# Designing an antibody Fv against a peptidyl-prolyl cis-trans isomerase

Our target was a peptidyl-prolyl cis-trans isomerase from Leyella lascolaii.

Target sequence: MNRKEVYRRQNESFMARMADGEGVRELEGGVLYKVLAEGSGSVVAGPRSIVTVHYTGTLVSGTVFDDSRVRPCPEAFRVDTLIEGLRTALCHMRSGDRWQVFVPWQKGYGRKASGDIPGCSALVFDIELINVE

Starting design: VH: DVQLQESGPSLVKPSQTLSLTCSVTGDSISRNYWSWIRKFPGNRLEYMGYVLPGGDALYNPSLKSRISITRDTSKNQYYLDLNSVTTEDTATYYCANLPLQYWGQGTLVTVSA VL: DIVLTQSPATLSVTPGNSVSLSCRASQSVGSALHWYQQKSHESPRLLIKAASTRMSGIPSRFSGSGSGTDFTLSINSVETEDFGMYFCQQSFFYPTTFGGGTKLEIK

This is the structural model for those sequences.
Amino acid sequence: MNRKEVYRRQNESFMARMADGEGVRELEGGVLYKVLAEGSGSVVAGPRSIVTVHYTGTLVSGTVFDDSRVRPCPEAFRVDTLIEGLRTALCHMRSGDRWQVFVPWQKGYGRKASGDIPGCSALVFDIELINVE
Amino acid sequence: DVQLQESGPSLVKPSQTLSLTCSVTGDSISRNYWSWIRKFPGNRLEYMGYVLPGGDALYNPSLKSRISITRDTSKNQYYLDLNSVTTEDTATYYCANLPLQYWGQGTLVTVSA
Amino acid sequence: DIVLTQSPATLSVTPGNSVSLSCRASQSVGSALHWYQQKSHESPRLLIKAASTRMSGIPSRFSGSGSGTDFTLSINSVETEDFGMYFCQQSFFYPTTFGGGTKLEIK
Repeated sequence: MNRKEVYRRQNESFMARMADGEGVRELEGGVLYKVLAEGSGSVVAGPRSIVTVHYTGTLVSGTVFDDSRVRPCPEAFRVDTLIEGLRTALCHMRSGDRWQVFVPWQKGYGRKASGDIPGCSALVFDIELINVE
Repeated sequence: DVQLQESGPSLVKPSQTLSLTCSVTGDSISRNYWSWIRKFPGNRLEYMGYVLPGGDALYNPSLKSRISITRDTSKNQYYLDLNSVTTEDTATYYCANLPLQYWGQGTLVTVSA
Repeated sequence: DIVLTQSPATLSVTPGNSVSLSCRASQSVGSALHWYQQKSHESPRLLIKAASTRMSGIPSRFSGSGSGTDFTLSINSVETEDFGMYFCQQSFFYPTTFGGGTKLEIK
């Protein structure tokens, strides 16, 4: 079994294990989440909404590939510009929510490497939704 | 300025449970991945597993059901339990963050009758 | 698990000379290979991450190179504080694994 197949299966096995975790729930496309903190907001983002978030993105290994918390300000994104797994999660979150989100590789960057993220990577986000516009 | 420090017994009898505590300062254990690693006599390092911010853990398969990594966010501590130890579990145990940049000082645990 | 084979096991060097330490992975780990120094009675110290990125505070005499399966840690003009153990670590495959180490000692 070649390197890419081994890596892909390890990332898929990680997702399967996380699906059995306490408090872990499933969204569309196999995206998983666990609530770390509940917000008090009532607004839910849509695809054209602009969200302001703090986030840390990690690989299964724990390697950080992006971290807004080391930068001066939260990041603002239009939801429809984000990877599919994050779009799915953000459209279920409310302002003030902090979620741990597990994105299967199909809903992340797919089979193709993206910068420091290998192809077929599951992605783990600690994401805090600050504002929805 | 993240600092980690291991604590626990230095001597454990065979068949008992080895239990260690890692105390973390300078960062919240609820935001990062936190690991245990051990170094056997002869300088061989073995990664044992980690705990995620949400409290779930992933373990080295070589340790199977013997290992448990848990945490107490109110104390900013995380823990290692290794069940049914033998003399082969004698090692220096380290706690560390991921990506293994900040390490504790290490604690030698001897498993002996 | 991915096996990392370090060579040589022991490297004797006179201070001022340069050395190269080798790490070979049983499968390609891309650039996800890291180097640590561990002196007697100390915890490991991360020197080089991602094959070639020197950590803040690490002297410029340390450098890393390689990708895939073959990696090298180079130390130009070894100093007396450099003696100790050197380990490589891969973080591409789970579980992360370490090499058996190279002991750098005074000749």

Every structure and outcome here was computed from predicted interfaces, not measured.

## CDR-H1 beside R98

We began with H:R31W (H: and L: mark the binder's heavy and light chains, each numbered sequentially; target residues have no prefix). The arginine sat near the like charges of R69 and R98. The change seemed to do nothing for predicted binding, so the starting sequence remained the working design. Tryptophan rested against R98, and the H:P53 backbone gained a hydrogen bond to Q100. These contacts did not explain the lack of improvement.

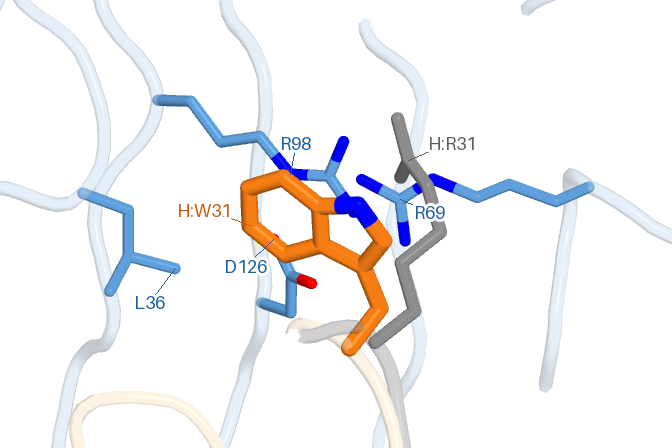
H:R31W, with the old side chain gray, the new one orange, and target residues L36, R69, R98 and D126 blue. Here and below, any dashes link polar atoms that lie close in one sampled model; the text counts only contacts that most of the models share.

Next door, H:S30Y replaced a serine whose backbone hydrogen-bonded to R98. The modelled interaction lost strength against the working design. Tyrosine leaned on R98 without that bond, apparently a poor trade.

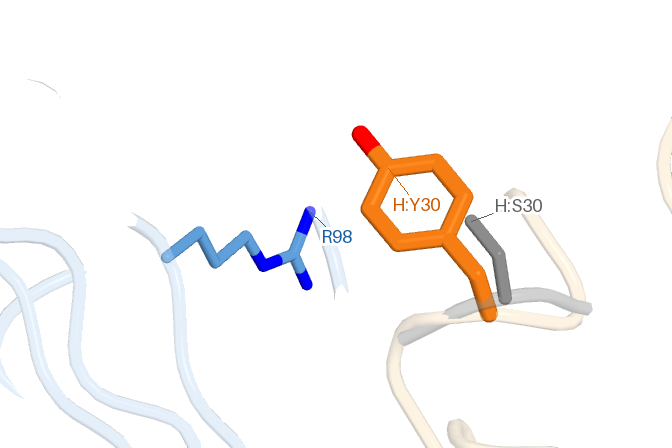
H:S30Y beside target residue R98.

## The light chain along the R3 helix

On the light chain, L:F92M removed a CDR-L3 ring that lay against R3, Y7 and P118. This variant's predicted engagement faded. Methionine kept only Y7, and backbone hydrogen bonds from L:S28 to R3 and from H:A57 to R17 disappeared. A flexible side chain probably could not cover the surface that the ring had spanned.

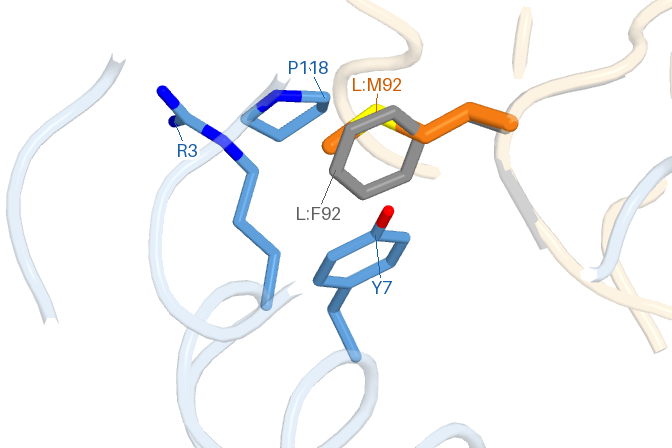
L:F92M among target residues R3, Y7 and P118.

What about L:S28Y, in CDR-L1, where the serine's backbone bonded to R3? Modelled with the target, this variant was seemingly a far weaker binder. It could not be placed reliably, so there were no trustworthy contacts to explain why.

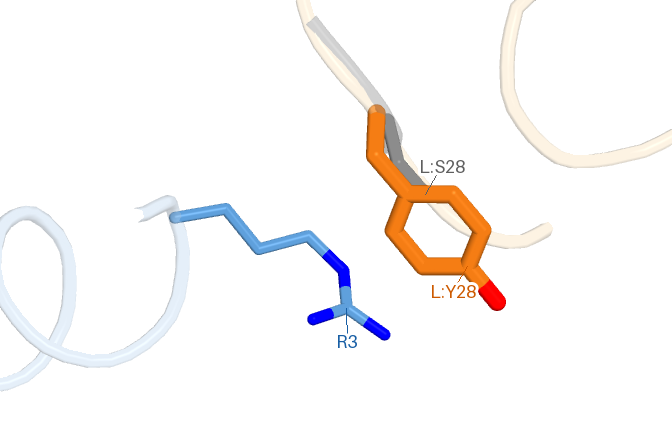
L:S28Y next to target residue R3.

## The heavy chain across the target's strands

In CDR-H2, H:D56L replaced an aspartate that touched M18 and formed a salt bridge with K34. With this mutation the antibody was predicted to bind more strongly, and it became the working design. Leucine nestled among M18, G21, V24, K34 and F102, although H:A57 lost its bond to R17. Covering this largely nonpolar patch was probably worth more than the salt bridge.

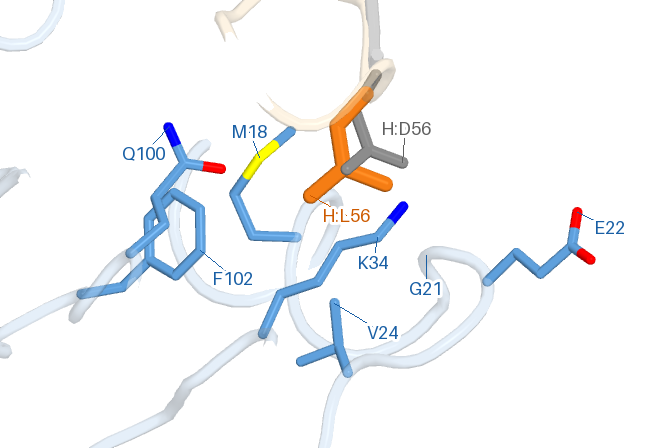
H:D56L with target residues including M18, V24, K34 and F102.

On that background came H:R31W again, with the arginine now only grazing R98. The change seemed to help predicted binding, and it was kept. Tryptophan lay against L36 and R98, and the H:P53 backbone bonded to Q100, while H:S30 lost its bond to R98 and L:F93 lost contact with Q10. The added nonpolar contact with L36 may explain why the same mutation paid off only alongside H:L56.

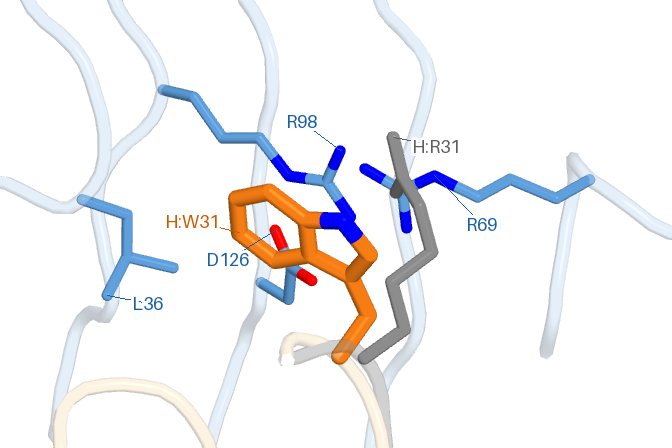
H:R31W near target residues L36, R69, R98 and D126.

Then H:G54S added a small side chain to a CDR-H2 glycine whose backbone bonded to K34. The computed interaction lost strength against the working design. Yet serine kept that bond and added hydrogen bonds and packing with Q100. Nearby, H:S30 regained its R98 bond and H:L52 reached Q100, but H:W31 traded L36 for R69 and H:P53 lost its Q100 bond. Perhaps accommodating a side chain cost more than the new bonds repaid.

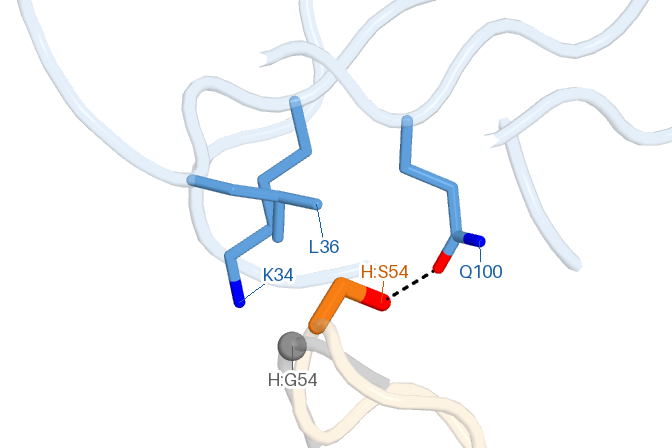
H:G54S with target residues K34, L36 and Q100.

H:G54K put a long, charged side chain on that same glycine beside K34. Predicted engagement faded sharply, and no dependable pose emerged. Crowding was a plausible cause, perhaps compounded by the target's nearby positive charges.

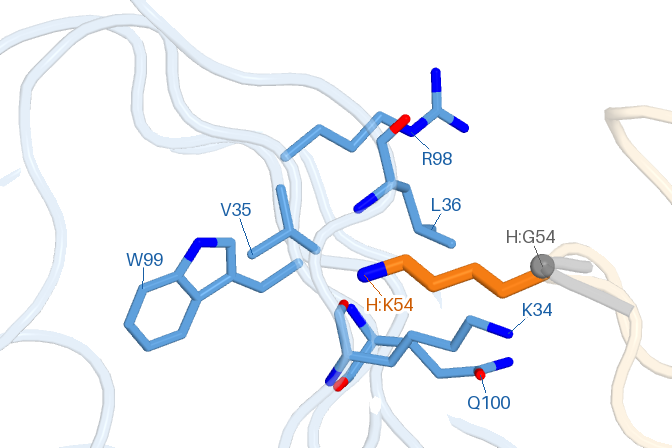
H:G54K laid onto the earlier design's pose, near target residues K34, L36, R98 and Q100.

## The G62 loop and the wider interface

H:Y33I and L:S91N arrived together. The CDR-H1 tyrosine had hydrogen-bonded to T58 and rested on T58 and G62, while the CDR-L3 serine's backbone had bonded to S61. In the modelled complex, this variant was seemingly a stronger binder, and both mutations joined the working design.

Isoleucine only brushed T58 and G62, whereas asparagine sat against S61 and hydrogen-bonded to T63. H:L98 reached G62, H:L52 reached Q100, and H:S30 recovered its R98 bond, while the H:W31 contact with L36 and the H:P53 bond to Q100 went. The pair may have fitted the target's loop better, but neither mutation could be credited alone.

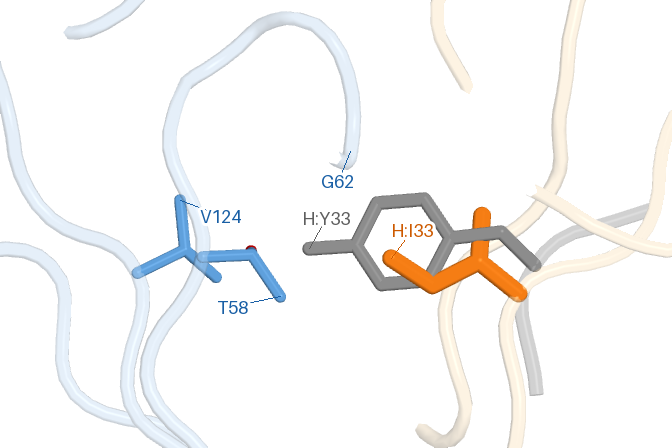
H:Y33I facing target residues T58, G62 and V124.

Next, H:W31R and H:I33Y restored two starting residues, replacing a tryptophan that lay on R69 and R98 and an isoleucine that skimmed T58 and G62. So mutated, the antibody was expected to bind far less strongly. Arginine again faced like charges, and although tyrosine regained its T58 bond, H:L98 lost G62. Both repulsion and poorer packing at the loop may have contributed.

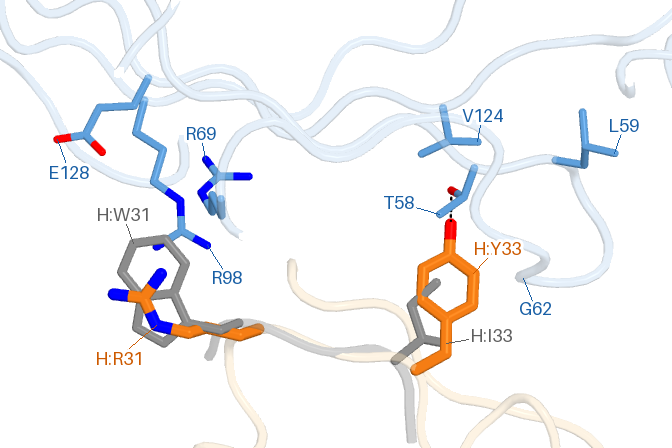
H:W31R and H:I33Y with target residues including T58, G62, R69 and R98.

In CDR-H3, H:L98V shortened the leucine touching G62. The change seemed to make little difference to predicted binding and was not kept. Valine still reached G62, suggesting that either side chain sufficed. Elsewhere, H:W31 regained L36 and H:P53 its Q100 bond, while H:S30 lost its R98 bond and H:L52 left Q100.

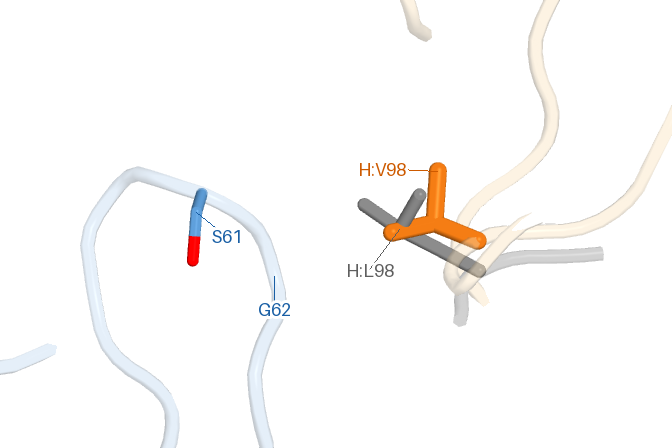
H:L98V beside target residues S61 and G62.

In CDR-L3, L:Y94H replaced a tyrosine whose backbone bonded to Q10, on a target helix. The modelled interaction roughly kept the strength of the working design, which stayed unchanged. Histidine made the same bond, and H:W31 picked up D126. A backbone contact presumably depended little on which ring was attached.

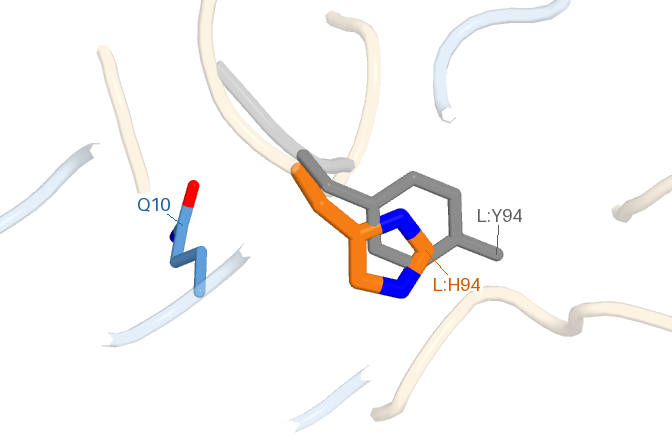
L:Y94H next to target residue Q10.

## CDR-H2 from V60 to K34

Back in CDR-H2, H:Y50S was paired with H:G54I. The tyrosine had hydrogen-bonded to the V60 backbone, and the glycine's backbone to K34. This variant's predicted engagement fell steeply, and its placement was uncertain. Bulk at H:54 was a reasonable suspect, but losing the tyrosine could also have mattered.

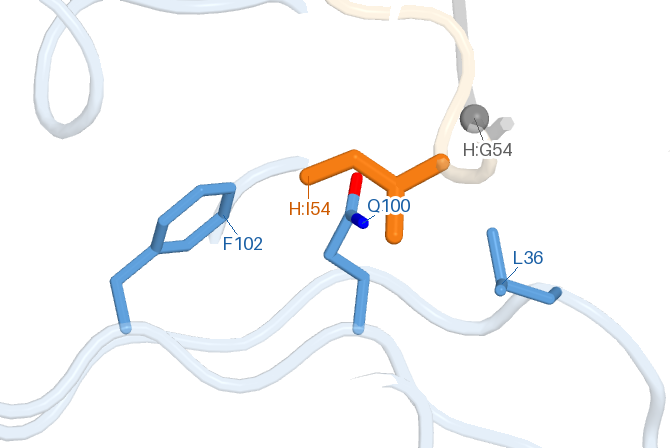
H:G54I laid onto the earlier design's pose, with target residues L36, Q100 and F102.

H:L56K replaced the leucine seated among M18, G21, V24, K34 and F102. In the model, this variant looked like a far weaker binder, with no reliable arrangement on the target. The patch probably disfavored charge, and where aspartate could at least pair with K34, lysine would repel it.

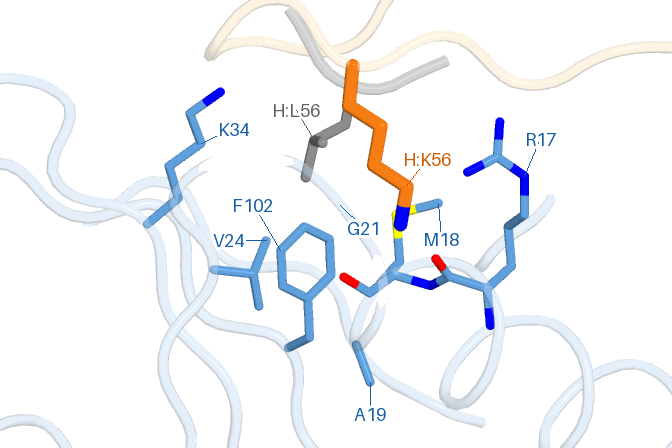
H:L56K laid onto the earlier design's pose, among target residues M18, V24, K34 and F102.

H:G54L put leucine in place of the glycine bonded to K34. With this mutation, the antibody was predicted to bind far less strongly, and no convincing complex emerged. Because leucine carried no charge, the likelier problem at this position was limited room, or a backbone shape that favored glycine.

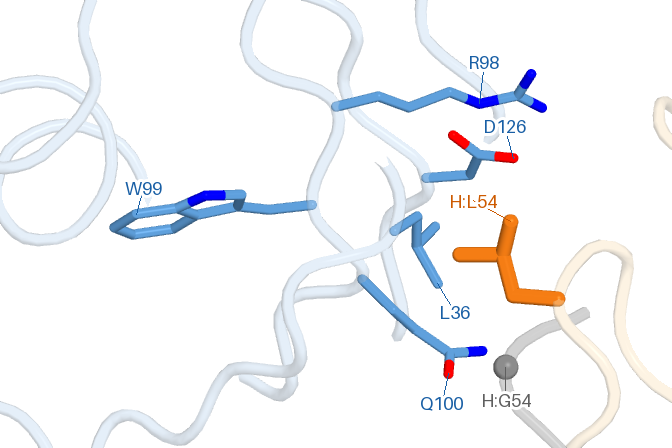
H:G54L with target residues L36, R98, W99, Q100 and D126.

## The whole interface

The best design carried H:R31W, H:Y33I, H:D56L and L:S91N. It was predicted to bind far better than the start, with a confidently modelled interface.

Final design: VH: DVQLQESGPSLVKPSQTLSLTCSVTGDSISWNIWSWIRKFPGNRLEYMGYVLPGGLALYNPSLKSRISITRDTSKNQYYLDLNSVTTEDTATYYCANLPLQYWGQGTLVTVSA VL: DIVLTQSPATLSVTPGNSVSLSCRASQSVGSALHWYQQKSHESPRLLIKAASTRMSGIPSRFSGSGSGTDFTLSINSVETEDFGMYFCQQNFFYPTTFGGGTKLEIK

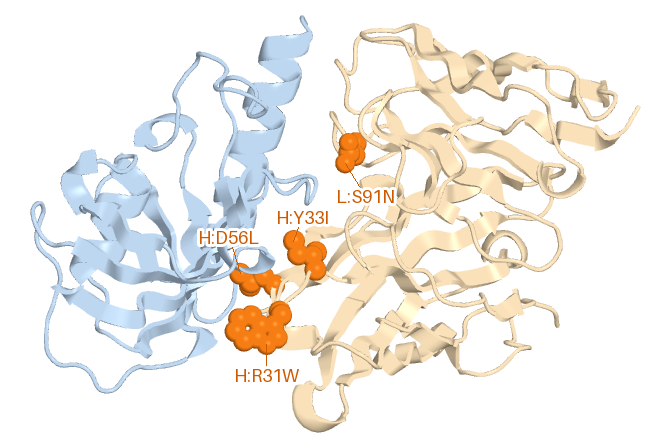
The final complex, with the target pale blue, the binder pale orange, and side chains that differ from the start as orange spheres.

So what did this target want? In CDR-H2, the predictions favored a nonpolar leucine at H:56, on the patch around M18, V24 and F102, and glycine at H:54. With that leucine present, they preferred tryptophan at H:31, against R69 and R98. At the G62 loop, they favored isoleucine at H:33 paired with a hydrogen-bonding asparagine at L:91.

They also favored keeping the aromatic L:F92 and the small serines at H:30 and L:28, whose backbones bonded to target arginines. H:Y50, H:L52, H:L58 and L:F93 supplied further contacts, though none was tested alone. H:98 tolerated valine, and L:94 histidine.

The predictions argued against charge at H:56, especially positive charge, against tyrosine at H:30 or L:28, and against every side chain tried at H:54, even one that added hydrogen bonds.